The starting design was a helical minibinder of 80 residues, modelled against a fructokinase from Bacteroidota.

Target sequence: MVNQQMTDELLRVASENPDGFTINVNTFQPVTHGWAVALLETQNCFGREGAMKVIDVALKKTAGIVGGWNNQGDYYFDAVLIVESESEATRLGIENEQIGIYEIHTNRYKDLLT

Starting binder: SEEEEWEAFQEEMRELVLQGLEEDDEDAFEEGLNAIGEKYADQPRIARRVAFYFILLRKAQEKGVSLSELLRVILDALTN

In silico complex, binder last:
Amino acid sequence: MVNQQMTDELLRVASENPDGFTINVNTFQPVTHGWAVALLETQNCFGREGAMKVIDVALKKTAGIVGGWNNQGDYYFDAVLIVESESEATRLGIENEQIGIYEIHTNRYKDLLT
Amino acid sequence: SEEEEWEAFQEEMRELVLQGLEEDDEDAFEEGLNAIGEKYADQPRIARRVAFYFILLRKAQEKGVSLSELLRVILDALTN
């Protein structure tokens, strides 16, 4: 269950990390390695309402892992899957209709086909 | 049901991709993808996935990724 304290803390993390973040909302510790793949279900989630939805989805489907990113002035949240291999991330990216996947330790967005 | 339609669509996509890998004919693959899109045009979930496959096809064309390479990626997702 998503509560106000958890939502407030996620919004605080976003305000402190204008370039983006990947965290586990069960611990509020950063995820430092692996490939992040955003879930289709959380596309276009922003603001407090988006954060609440994303936390709920992440707790149910991505072990509490939430990502945030700035896209041309709009700050979005996503539930993200973390996997060890690029090939697995690519498969999941297609299944979630994502044109790219995120390599956490390099902070680099990678197009699925390159 | 919607789930039955989704599974039928997935099977048709697997068949189209396998045919595309065998024939290596981009125009034939695109024609087949368009036909699947027309068949399921009133199913929003399927229509969205077909549109995504067209996006991938266009990106592969722009980046010089071969049809075979693209289709192996798509097939892997369709079977796992």

The binder faced the target with its third and fourth helices. On helix 3, R48 formed a salt bridge with target E97, while R49 paired with target E95 and E97 and hydrogen-bonded to the E95 backbone. Binder F52 lay against target I94, E97, Q98 and I99. Further along, binder L56, K59 and K63 met target L113, D111 and T114, respectively.

On helix 4, L70 touched target L113, and V73 and A77 rested on target I94. Binder D76 formed a salt bridge with target R91, which the binder's terminal N80 also contacted. All structures and changes in binding described here were predicted by computation, not measured.

## Variant 1: positions 52, 70 and 73

Substituting F to L at position 52, L to F at position 70 and V to T at position 73 gave a large predicted loss. The original residues all made hydrophobic contacts, around target I94 and L113. The variant could not be placed reliably on the target, and no single substitution could be blamed.

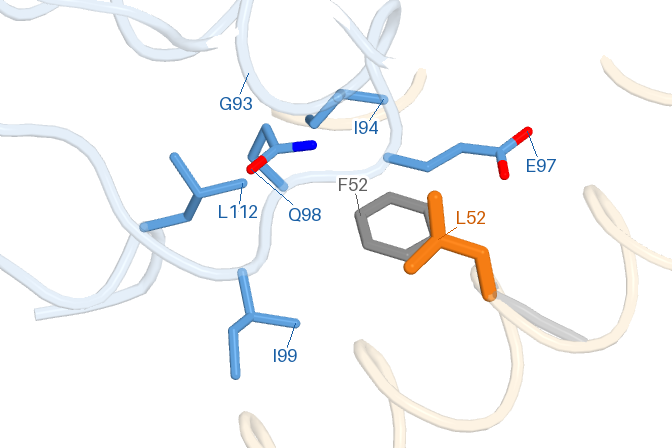
F to L at position 52, overlaid on the earlier pose near target I94, E97, Q98 and I99, with the old side chain gray, the new one orange and target residues blue. Here and below, any dashes link polar atoms that lie close in one sampled model; the discussion ignores those that don't recur across predictions.

## Variant 2: positions 52, 74 and 80

With F to L at position 52, I to V at position 74 and N to Q at position 80, the design ranked far worse. Binder I74 had only grazed target I94, and N80 had touched R91. Again no dependable pose emerged. Both variants so far had removed the ring at 52, which suggested that it mattered, though neither isolated it.

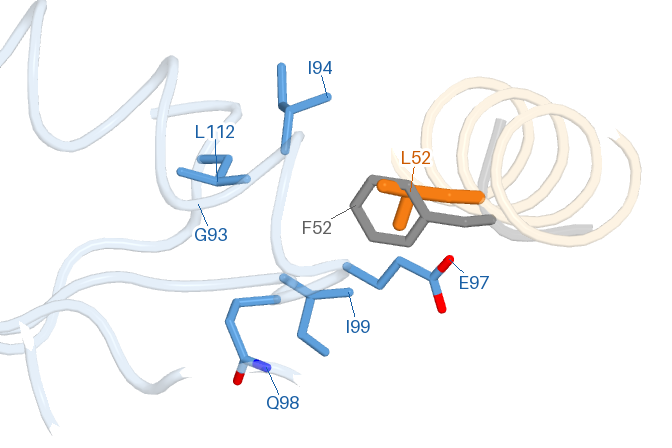
F to L at position 52, with target I94, E97, Q98 and I99.

## Variant 3: position 77

A to V at position 77 was computed to be unfavorable. Valine kept alanine's contact with target I94 and added R91, but binder R49 lost its salt bridge with target E95. The extra bulk may have shifted the binder at a cost elsewhere.

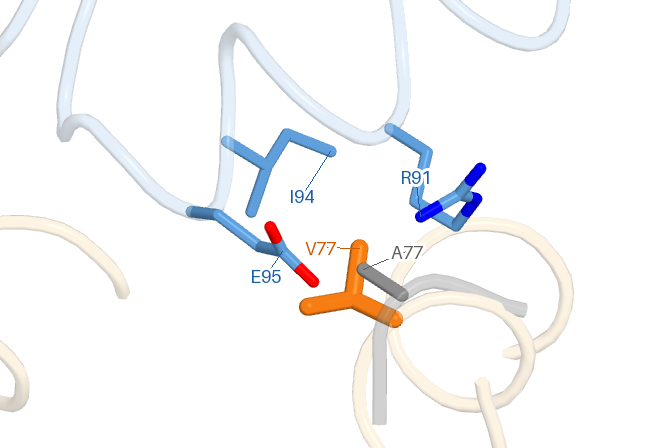
A to V at position 77, beside target R91, I94 and E95.

## Variant 4: position 56

The predicted effect of L to M at position 56 was negative. Leucine had rested on target L113, whereas methionine met I94 instead. The branched leucine perhaps fitted this nonpolar patch better than a flexible, unbranched chain.

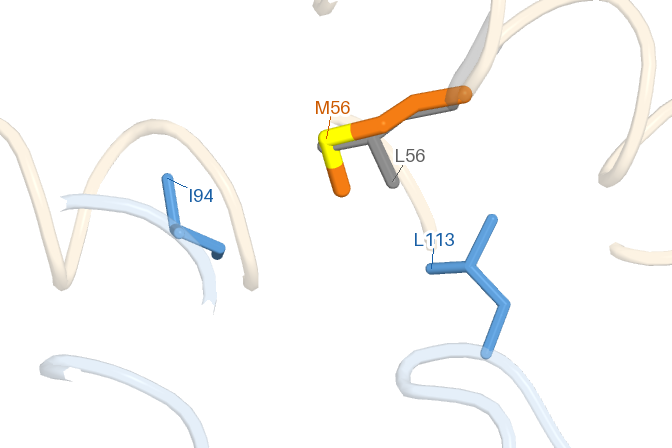
L to M at position 56, with target I94 and L113.

## Variant 5: positions 52 and 59

Together, F to Y at position 52 and K to R at position 59 produced a predicted gain and became the running best. Tyrosine stayed against target I94, E97 and Q98, gave up I99, and added a hydrogen bond to the Q98 backbone. Arginine preserved the salt bridge with target D111 and picked up I99, while binder K63 gained contact with target L113. Each substitution extended the existing chemistry, but their contributions could not be separated.

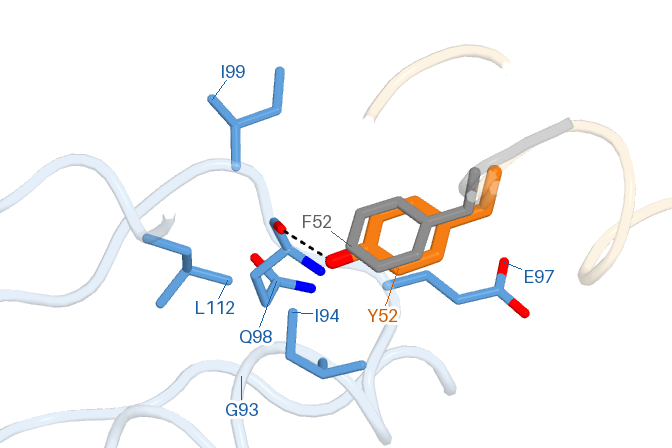
F to Y at position 52, among target I94, E97, Q98 and I99.

## Variant 6: position 48

R to L at position 48 was far inferior to the running best by the score. Leucine still touched target E97 but could not form arginine's salt bridge. Charge pairing therefore seemed to be the valuable part of this contact.

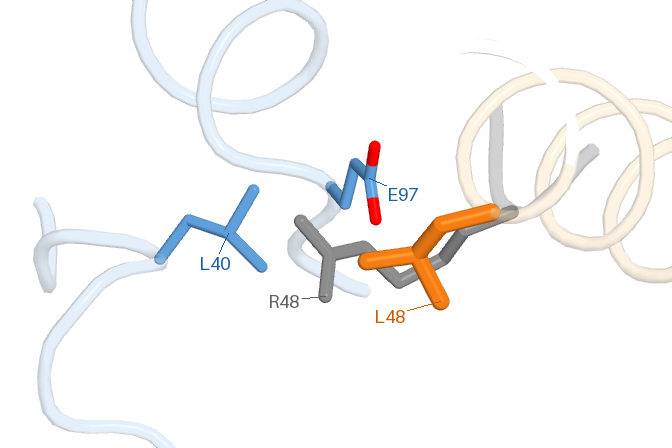
R to L at position 48, near target L40 and E97.

## Variant 7: position 52

Y to N at position 52 brought a large predicted loss, and the binder's placement became uncertain. Asparagine can form hydrogen bonds, but it was probably too short to replace tyrosine's reach to the target Q98 backbone or its cover over I94.

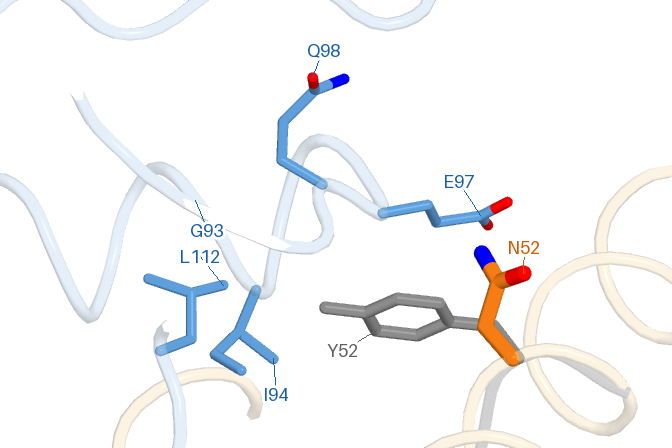
Y to N at position 52, overlaid on the earlier pose beside target I94, E97 and Q98.

## Variant 8: position 52

Y to G at position 52 ranked far worse, with no trustworthy pose. Glycine removed the whole side chain that had lain across target I94, E97 and Q98, and its flexibility may also have destabilized helix 3.

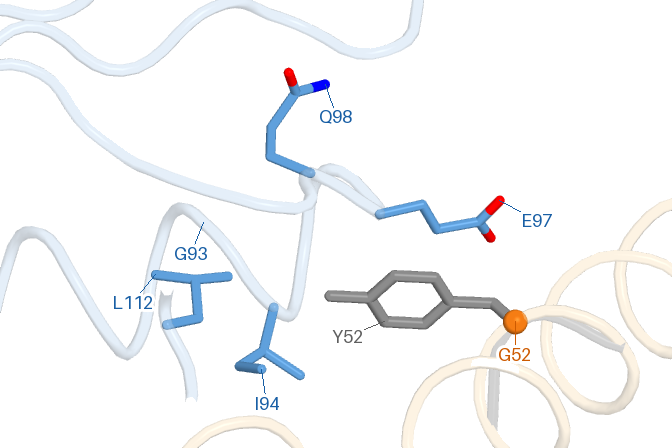
Y to G at position 52, superimposed on the earlier pose with target I94, E97 and Q98.

## Variant 9: positions 52 and 60

Combining Y to H at position 52 with A to F at position 60 was computed to be strongly unfavorable. The new contacts could not be established. Histidine offered a smaller, more polar ring, and phenylalanine added bulk where alanine had just brushed target L113. Either could have been responsible.

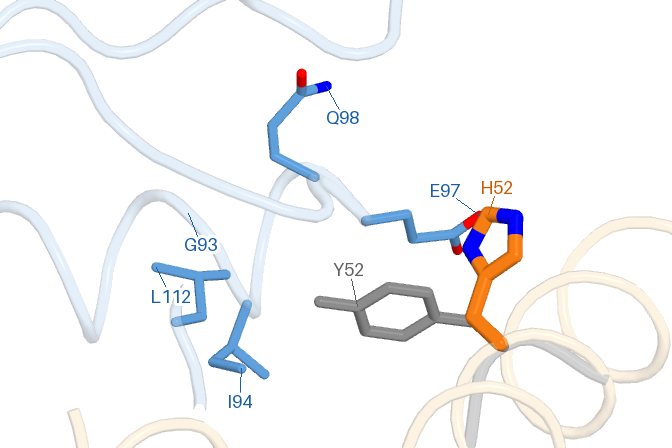
Y to H at position 52, set on the earlier pose near target I94, E97 and Q98.

## Variant 10: position 80

N to Y at position 80 left the ranking essentially unchanged and was not kept. Both side chains lay against target R91, so a ring at the binder's terminus apparently added little.

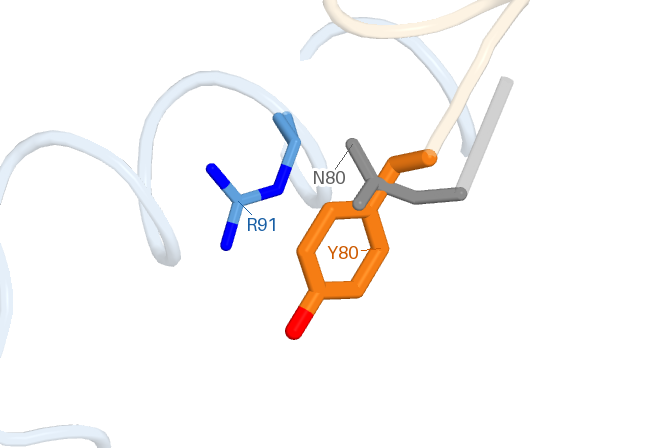
N to Y at position 80, next to target R91.

## Variant 11: position 63

K to L at position 63 ranked better and was carried forward. Lysine had sat against target D111 and L113, while leucine only skimmed these and T114. Elsewhere, binder L70 regained contact with target L113. A nonpolar neighbor may have suited L113, although the lighter contacts at 63 did not themselves explain the gain.

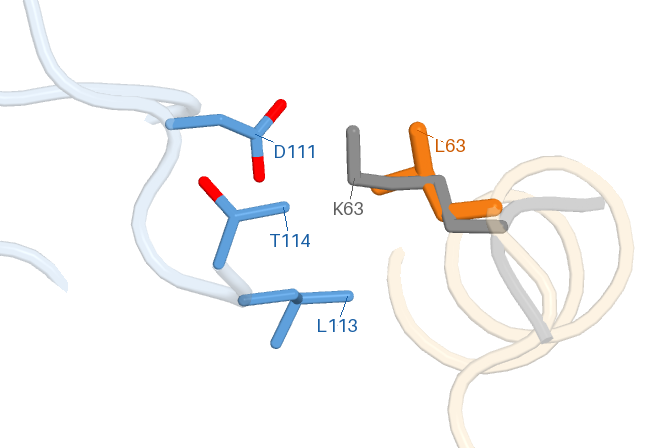
K to L at position 63, with target D111, L113 and T114.

## Variant 12: position 60

For A to V at position 60, the predicted effect was strongly negative. Valine, like alanine, made only marginal contact with target L113, and binder L70 lost its contact with that residue. Valine branches close to the backbone and suits helices less well, so it may have disturbed local packing.

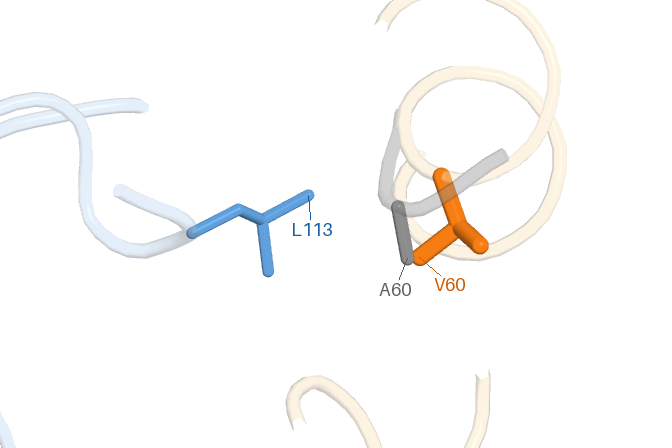
A to V at position 60, near target L113.

## Variant 13: positions 26, 59 and 73

E to P at position 26, R to M at position 59 and V to L at position 73 together ranked far worse. No reliable complex was predicted. Methionine removed the charge that had paired with target D111, proline could have disrupted helix 2 away from the interface, and leucine altered a contact with target I94. These effects were confounded.

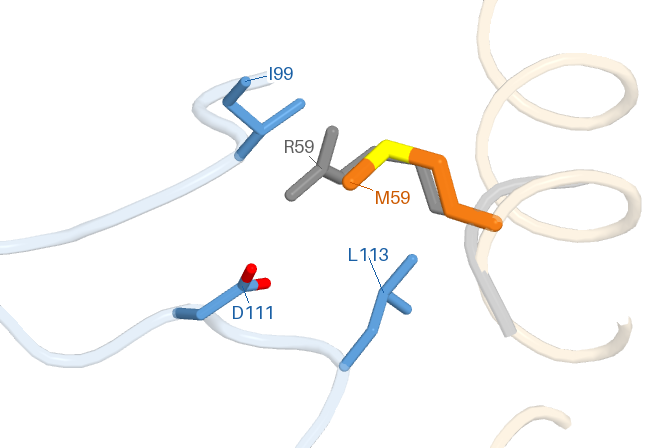
R to M at position 59, with target I99, D111 and L113.

## Variant 14: positions 77 and 80

Pairing A to V at position 77 with N to H at position 80 was inferior by the score. Valine again reached target R91 as well as I94, and histidine added a hydrogen bond to R91, but binder D76 lost its packing against that arginine. As in variant 3, new contacts came with a loss elsewhere.

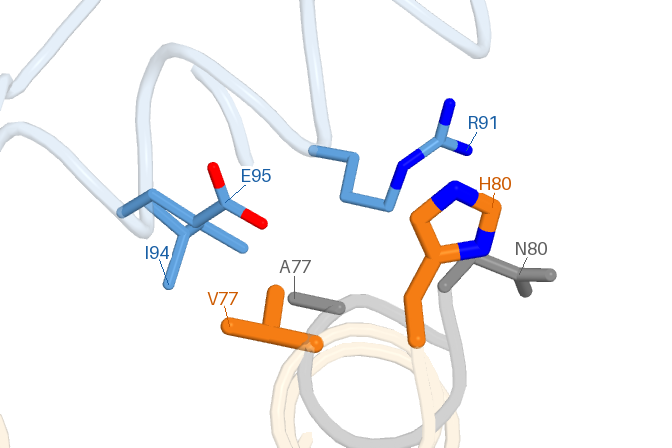
A to V at position 77 and N to H at position 80, beside target R91, I94 and E95.

## Variant 15: position 60

A to M at position 60 gave a predicted loss. Contact with target L113 remained faint, offering no clear explanation. The longer methionine cost less than valine had, so shape or helix preference probably mattered alongside size.

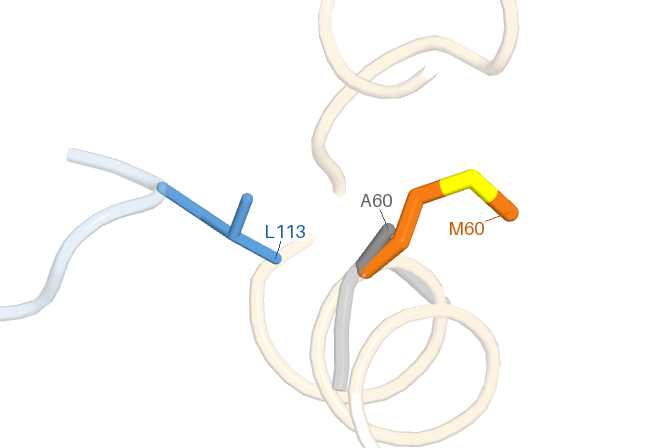
A to M at position 60, near target L113.

## Variant 16: position 56

L to F at position 56 was computed to be highly unfavorable. In the running best, leucine lightly touched target I94 and L113, whereas the variant had no convincing placement. The rigid ring may not have fitted the available space.

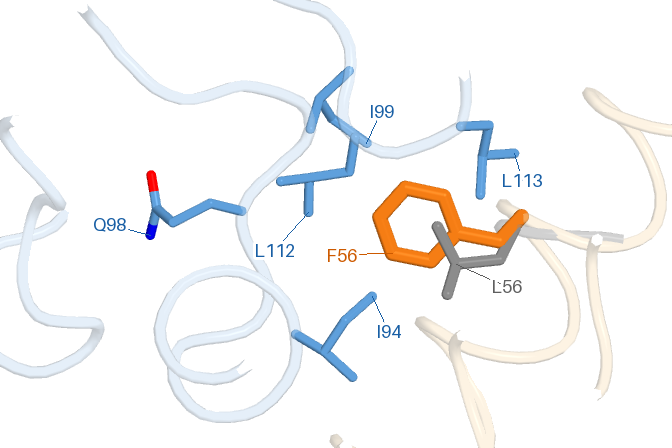
L to F at position 56, overlaid on the earlier pose among target I94, I99 and L113.

## Variant 17: positions 18, 55 and 73

The combination of L to R at position 18, I to D at position 55 and V to L at position 73 was superior by the score, and all three were kept. Position 18 had no persistent target contact before or after, and position 55 lost a faint one with target I99. Position 73 traded packing against target I94 for light contacts with T90, I94, L112 and L113.

Binder R59 and L63 settled onto target L113, while R59 left target I99 and binder L70 left L113. This rearrangement may have helped, but no substitution could be credited alone. L73 had also appeared in variant 13, a reminder that a group's outcome need not apply to each member.

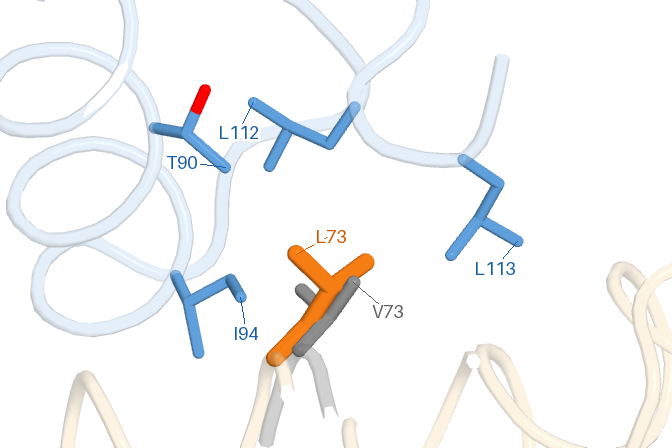
V to L at position 73, with target T90, I94, L112 and L113.

## The final design and what the predictions favored

Variant 17 was the overall best and ranked far better than the start. It carried Y52 and R59 from variant 5, L63 from variant 11, and its own R18, D55 and L73.

Final binder: SEEEEWEAFQEEMRELVRQGLEEDDEDAFEEGLNAIGEKYADQPRIARRVAYYFDLLRRAQELGVSLSELLRLILDALTN

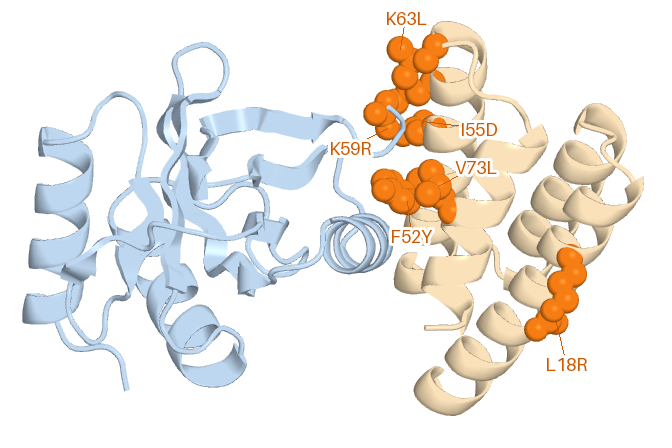
The final complex, with the target pale blue, the binder pale orange and side chains that differ from the start as orange spheres.

The predictions favored a large aromatic ring at binder position 52, over target I94, E97 and Q98, with tyrosine also bonding to the Q98 backbone. Complementary charges surrounded it: binder R48 and R49 at the target's acidic E95 and E97 patch, binder R59 at target D111, and binder D76 at target R91. Nonpolar binder residues L56, L63 and V65 gathered around target L113, while position 80 tolerated either asparagine or tyrosine.

The predictions argued against shrinking residue 52, removing the charge at 48, or replacing leucine at 56 with methionine or phenylalanine. At 60 and 77 they favored alanine over every larger side chain tried, even when the extra bulk added contacts.